# Side-chain requirements of a minibinder against a BON domain-containing protein

## The target and its site

The target is a BON domain-containing protein, possibly represented here by a single domain.

Target sequence: MKRSALILASLAFVLTLTGCGSRSIGNKIDDQFLGPDVATSISNAHADLSSPTSRIIVTAYNGVILIAGQTPRAELKDLAAQRARNVQGVKKVYNELQVQQPASLLARSNDSLLTTKIKTQMLADSSVPSSKIKVVTENGIVYLLGVVNRSEANAATAVVQGVSGVQRVVRLFEYTN

The site is a helical stretch, approached by the second and third helices of a 75-residue minibinder.

Starting binder: SEEEIDRLFNEAAPAFVEAAKGMAKQQGLDMLARFVHGFTEAVNASRENPGEEVSQEMRDSLTDKVVAAYRASQQ

A model of the two together, with the target as the first chain:
């Protein structure tokens, strides 16, 4: 009782319908094991490949690894990708680390809002197989991962391009056709 | 806890879905996205342990739920 009243002071409320996990059949197992393994390998490679010096966001989908975020030096960016490639089960690494200081808390909150807006639009669009697509937003850049055909990829990209505040879209799909 | 998060979300979401029904589709979806975002930010702000922030998987689950309810209400 107290919890709902305290949280409502900020106008936020709670419900959930189903499981808290991934919904994509094609990538759920990979996300559970491979992503954490890669993240651990990167963080163990160098003291500066962790918070607060670097912001490293690892996403895994069907053996494809996205490394997003920021690190202060180019050699650290290269080291992160090198360590990710050496993890068993990794098929491909997209190294999208920016060589700069970590994104501000405001930028991270805005990225979270953008991700939610994009997911909401994709879920409402029947031409977009939202369960097959992973959406990652970092510093205003939207990365799309998934195993889809080109028509589906084009539909998803169009949704993202229609969301205000998106600075750039990076397509990291694996195409079935 | 995630169970409490789910319960609180379940209490609040119907009112936002109802409000979205009265809007143009694009505006309604935007409002629902802002609701999910604002809700998860409020949960994070109420936590004393920053490492227990609402996960992206949880955010996606809440988003799925509210959009599904919205689409059902458009029947």

All structures, and all judgements of whether an edit strengthens, weakens or preserves binding, are computed rather than measured.

The site runs from Ser109 to Ala124, and numbers in that range always denote the target. On binder helix 2, Leu29 lies against Thr120 and Ala124, Ala33 against Thr116 and Lys117, Val36 against Thr116, and His37 against Ser109, Ser112 and Leu113. Asp30 forms a salt bridge with Lys117, which also has the like-charged Arg34 nearby. On binder helix 3, Arg59 hydrogen-bonds to Ser112, Asp60 and Thr63 rest on Lys119, Val67 covers Thr120 and Leu123, and Arg71 hydrogen-bonds to the Leu123 backbone.

Each step edits the incumbent, the best binder design so far.

## Helix 2 and the neighbourhood of target Thr116

In step 1, the p.Val36Leu + p.Ala42Gly variant is predicted to bind far worse. Binder Val36 touches Thr116, whereas Ala42 has no stable contact, and the variant cannot be placed reliably on the target. Leucine may crowd Thr116, or glycine may loosen the helix; the two effects cannot be separated.

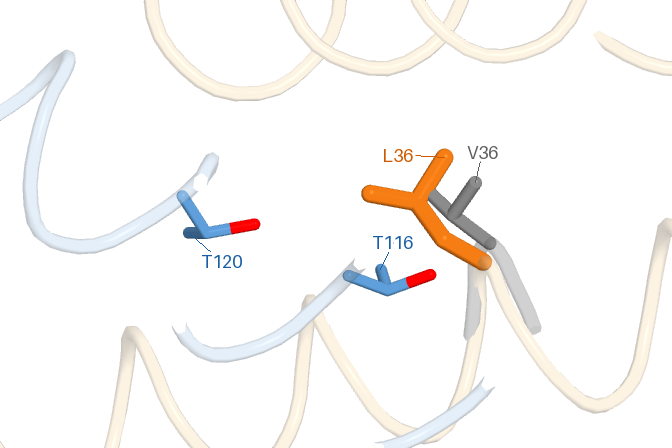
Binder edit p.Val36Leu, with the old side chain in gray, the new one in orange, and target Thr116 and Thr120 in blue. Dashes in these pictures mark polar contacts in a single prediction; a bond that most other predictions lack is treated as absent in the text.

Step 2 introduces p.His37Arg + p.Phe39Trp, and computed binding is greatly weakened relative to the incumbent. Binder His37 lies against Ser109, Ser112 and Leu113, while Phe39 makes no lasting contact. No dependable complex emerges after the edits. A long, charged arginine may fit poorly where the compact ring sat, although tryptophan could also disturb the binder's fold.

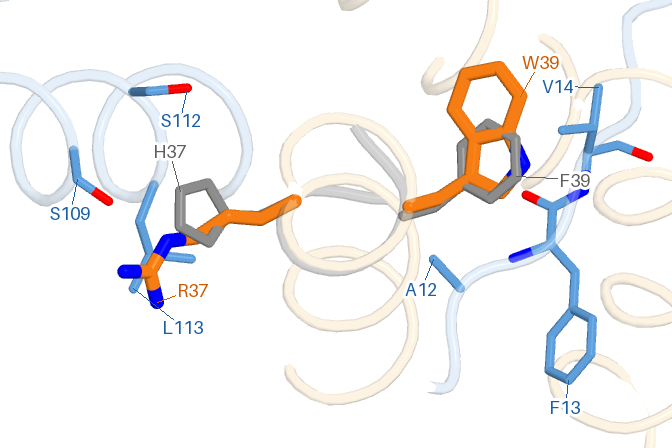
The p.His37Arg + p.Phe39Trp variant overlaid on the earlier pose, near target residues including Ser109, Ser112 and Leu113.

For p.Ala33Leu + p.Glu41Lys in step 3, predicted binding deteriorates sharply. Binder Ala33 nestles against Thr116 and Lys117, and Glu41 only grazes Ser109; the variant has no well-defined placement. Added bulk at position 33 is a plausible cause, but this step cannot distinguish it from the charge reversal.

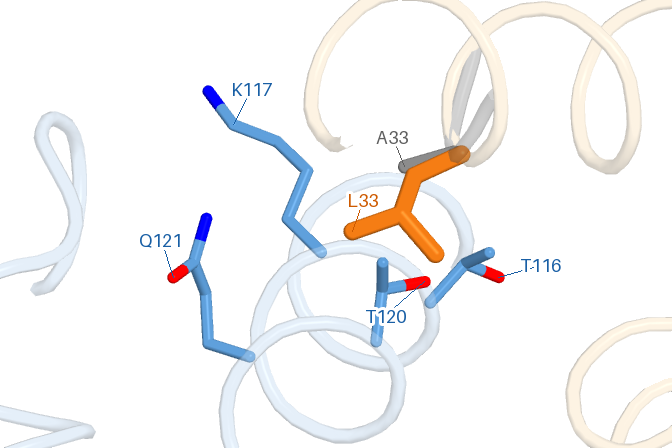
The p.Ala33Leu edit overlaid on the earlier pose, with target Thr116, Lys117, Thr120 and Gln121.

## Helix 1 and the centre of the interface

In step 4, p.Ala13Ile is expected to leave affinity about where it was. Neither side chain at this helix 1 position engages the target consistently. The binder shifts and its Arg59 loses the hydrogen bond to Ser112, which suggests that this bond is dispensable. The edit is not kept.

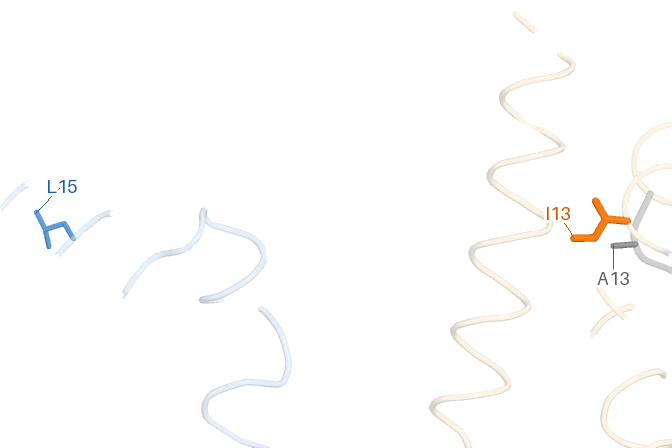
The p.Ala13Ile edit with target Leu15.

In step 5, p.Thr63Ser makes the modelled binder much less sticky toward the target. Binder Thr63 rests on Lys119, and with serine no convincing complex forms. Serine keeps the hydroxyl but lacks the methyl group, so nonpolar packing probably matters here.

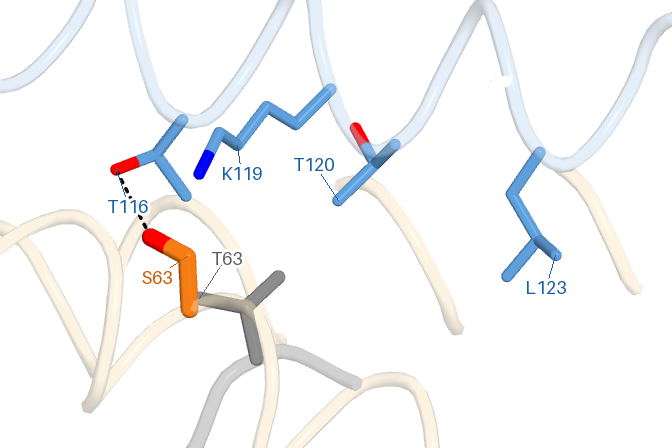
The p.Thr63Ser edit with target Thr116, Lys119, Thr120 and Leu123.

In step 6, the variant carrying p.Ala33Leu alone is predicted to bind far worse. Alanine's close fit against Thr116 and Lys117 again gives way to an uncertain placement. Leucine therefore suffices for a loss like that of step 3, probably because it holds the helices apart. The starting design remains the incumbent.

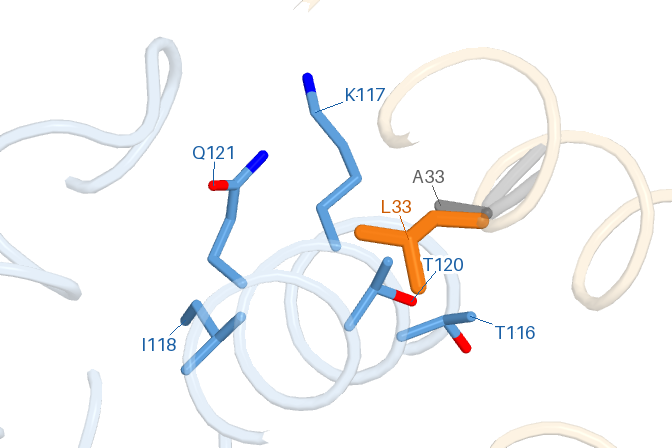
The p.Ala33Leu variant superposed on the earlier pose, with target Thr116, Lys117, Ile118, Thr120 and Gln121.

## Helix 3 and the neighbourhood of target Leu123

Step 7 introduces p.Arg71Lys, and computed binding is improved. Lysine retains both the positive charge and the hydrogen bond to the Leu123 backbone, while the binder settles somewhat differently. The slimmer side chain may ease that adjustment, but the conserved bond does not itself explain the gain. This variant becomes the incumbent.

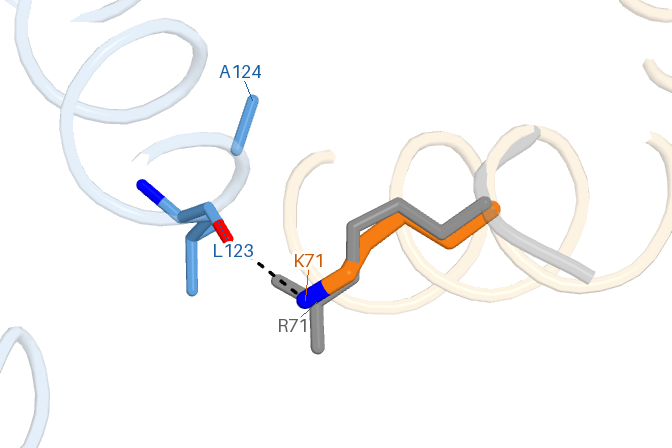
The p.Arg71Lys edit with target Leu123 and Ala124.

With p.Asp60Ala + p.Lys71Leu in step 8, predicted binding deteriorates. Binder Ala60 gives up the aspartate's contact with Lys119. Leu71 leans on Ala124, but its side chain cannot hydrogen-bond to the Leu123 backbone. As the binder moves, its Thr63 also leaves Lys119 and Thr120. Either polar residue may help hold helix 3 in register, and both are retained.

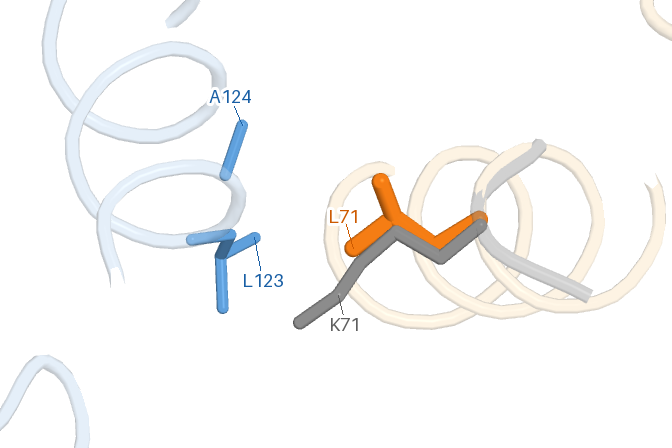
The p.Lys71Leu edit with target Leu123 and Ala124.

In step 9, p.Thr63Ser + p.Asp64Gln is expected to lower affinity. Whereas binder Thr63 packs against Lys119 and Thr120, serine merely brushes Thr116, Thr120 and Leu123. Position 64 contacts Leu123 before and after. A new salt bridge from binder Asp60 to Lys119 and a contact from Val67 to Ala124 do not compensate. Step 5 makes serine the likelier cause, and neither edit is kept.

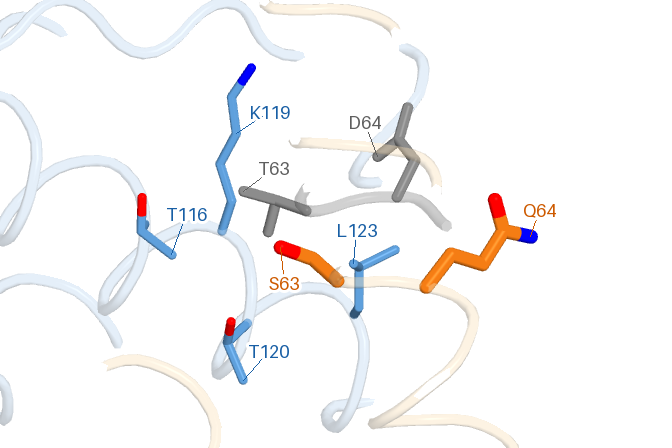
The p.Thr63Ser + p.Asp64Gln edits with target Thr116, Lys119, Thr120 and Leu123.

In step 10, p.Asp64Glu + p.Val66Ile renders the modelled binder stickier. The pose changes, but binder Glu64 lies against Leu123 as aspartate did, and position 66 still has no stable target contact. The contacts thus offer little explanation. Glutamate's greater helix propensity or better internal packing by isoleucine could contribute. Both edits enter the incumbent.

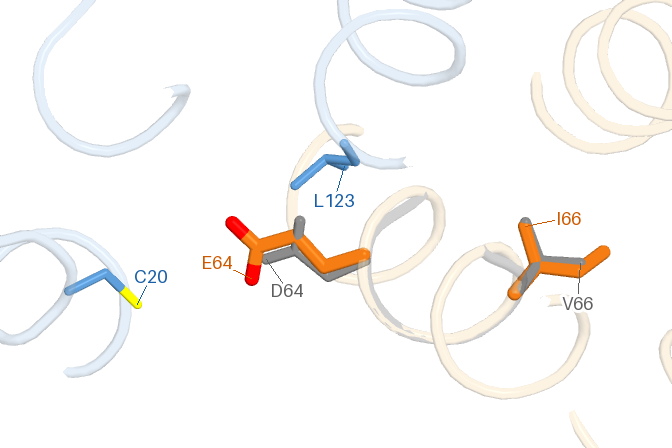
The p.Asp64Glu + p.Val66Ile edits, with the old binder overlaid on the new pose, beside target Cys20 and Leu123.

## Outlying positions and the two contact helices

In step 11, the p.Leu8Ile + p.Glu57Lys variant is predicted to bind about as well as the incumbent. Neither binder position, on helices 1 and 3 respectively, holds a target contact before or after, although the pose moves. This may be why even a charge reversal is tolerated. The incumbent stands.

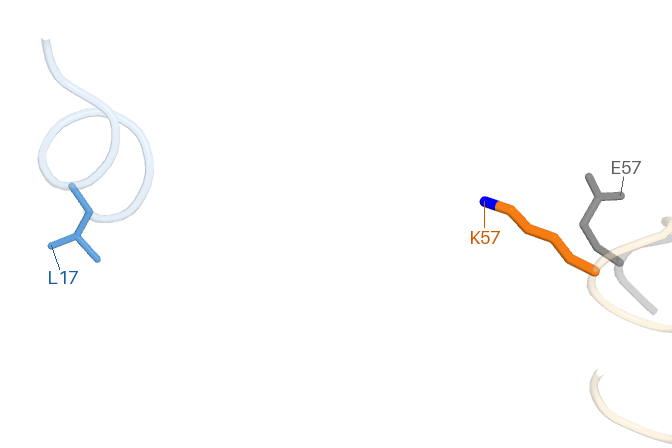
The p.Glu57Lys edit with target Leu17.

Step 12 introduces p.Ala33Ile, and computed binding is greatly weakened. Isoleucine keeps the contacts with Thr116 and Lys117 and reaches Thr120, while binder Glu41 gains a hydrogen bond to Ser109. However, the displaced binder loses the salt bridge from Asp30 to Lys117 and the incumbent's hydrogen bond from Gln26 to Gln121; its Arg34 also moves away from Lys117. As with leucine, bulk here appears to prevent helix 2 from seating closely, and alanine stays.

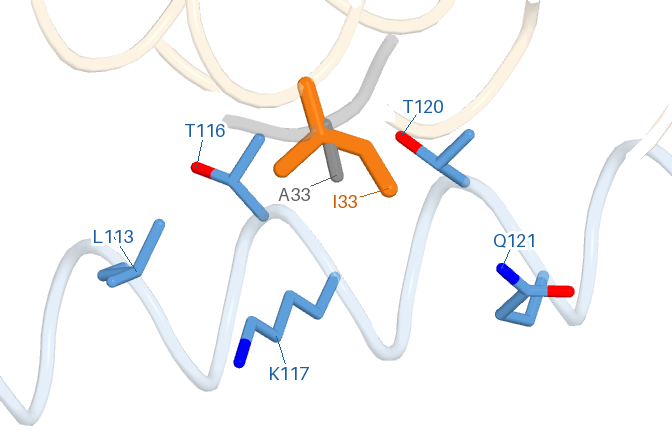
The p.Ala33Ile edit with target Leu113, Thr116, Lys117, Thr120 and Gln121.

For p.Arg7His + p.Asp60Tyr in step 13, predicted binding declines. Binder position 7 has no persistent contact in either form, and Tyr60 only skims Lys119, against which aspartate packed. In the altered pose, binder Ala33 gains Thr120, but His37 loses Ser109 and Thr63 loses Lys119. A small acid probably suits the target lysine better than an aromatic ring, though the edit is not isolated. The pair is discarded.

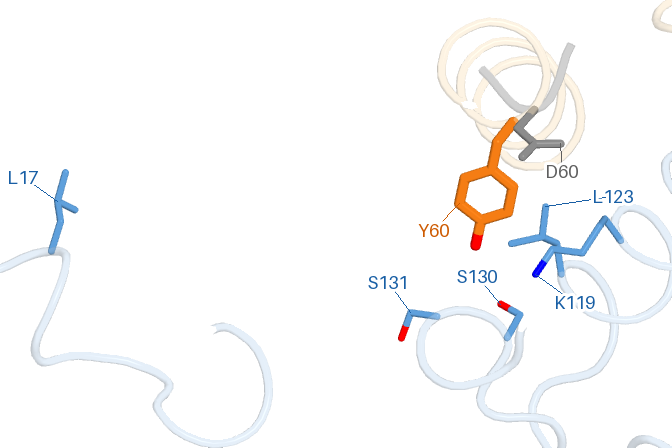
The p.Asp60Tyr edit with target Leu17, Lys119, Leu123, Ser130 and Ser131.

In step 14, p.Ser1Ala is expected to reduce affinity. Neither residue at the binder's N-terminus holds on to the target, yet the pose shifts, separating binder Gln26 from its hydrogen-bond partner Gln121 and Leu29 from Ala124. The contacts do not explain how this edit causes the movement. Serine is retained.

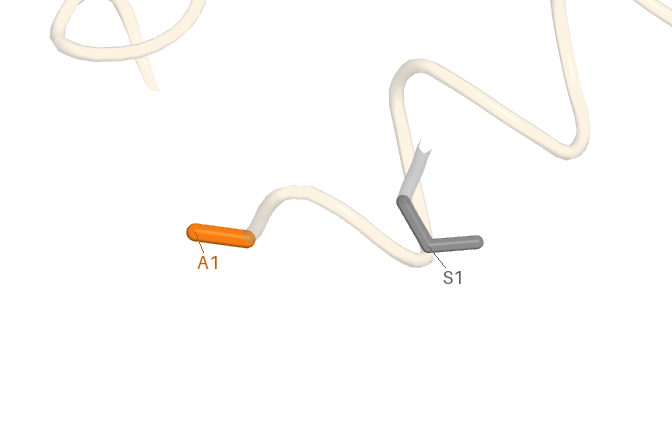
The p.Ser1Ala edit, with the old binder overlaid on the new pose and no target residue near enough to draw.

In step 15, p.Glu2Leu + p.Leu29Pro leaves the modelled binder far less sticky. Binder Glu2 has no regular target partner, but Leu29 covers Thr120 and Ala124, and the variant finds no credible placement. Proline both removes that nonpolar cover and disrupts helical hydrogen bonding, making it the likelier cause. Neither edit is carried forward.

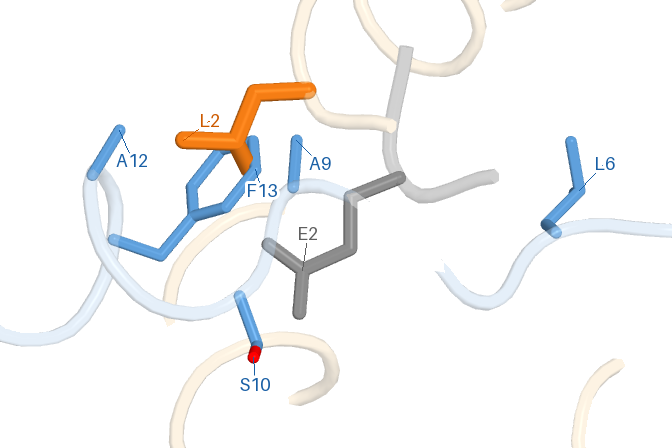
The p.Glu2Leu edit overlaid on the earlier pose, with target Leu6, Ala9, Ser10, Ala12 and Phe13.

In step 16, the p.Thr40Val + p.Thr63Ile variant is predicted to bind better. Binder Ile63 keeps threonine's contacts with Lys119 and Thr120 and extends to Thr116 and Leu123, while position 40 remains without a stable contact. As the binder resettles, Ala33 reaches Thr120 and Lys71 reaches Ala124, though Asp60 stops packing against Lys119. Fuller nonpolar packing at position 63 would fit both this gain and the losses with serine, but Val40 may contribute. Both edits are kept.

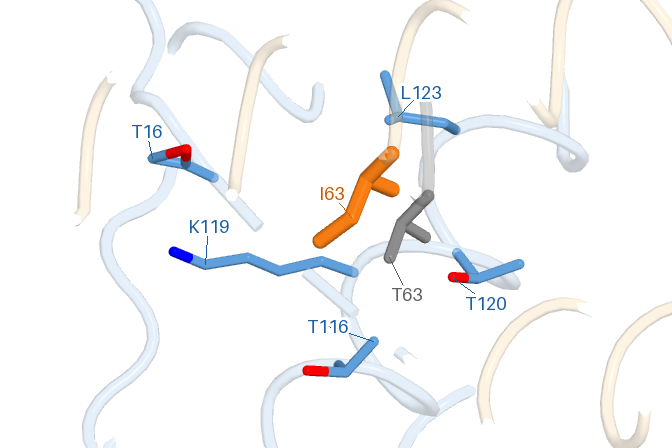
The p.Thr63Ile edit with target Thr16, Thr116, Lys119, Thr120 and Leu123.

## The interface as a whole

The best design carries p.Thr40Val + p.Thr63Ile + p.Asp64Glu + p.Val66Ile + p.Arg71Lys. It is predicted to bind far better than the starting design, and its interface is modelled with confidence.

Final binder: SEEEIDRLFNEAAPAFVEAAKGMAKQQGLDMLARFVHGFVEAVNASRENPGEEVSQEMRDSLIEKIVAAYKASQQ

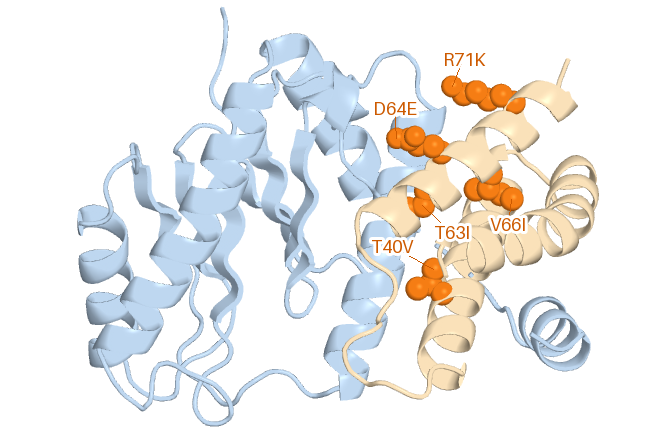
The whole final complex, with the target in pale blue, the binder in pale orange, and side chains that differ from the start as orange spheres.

The predictions favor a close nonpolar fit over target Thr116, Thr120, Leu123 and Ala124, supplied by binder Leu29, Ala33, Val36, Ile63 and Val67. Size preferences differ within this patch: position 33 is best kept small, whereas position 63 appears to prefer a larger, branched hydrophobic side chain.

Around that centre, the favored binder pairs Asp30 with Lys117 and Asp60 with Lys119 through salt bridges, hydrogen-bonds Gln26 to Gln121, and sets His37 against Ser112 and Leu113. At position 71, lysine is preferred to arginine as the donor to the Leu123 backbone. Binder Val40, Ile63, Glu64 and Ile66 are supported only as members of paired edits.

The predictions argue most directly against leucine or isoleucine at binder position 33 and serine at 63, and, for unclear reasons, disfavor alanine at 1. Paired edits also caution against proline at 29, leucine at 36, arginine at 37, leucine at 71 and removal of the acid at 60.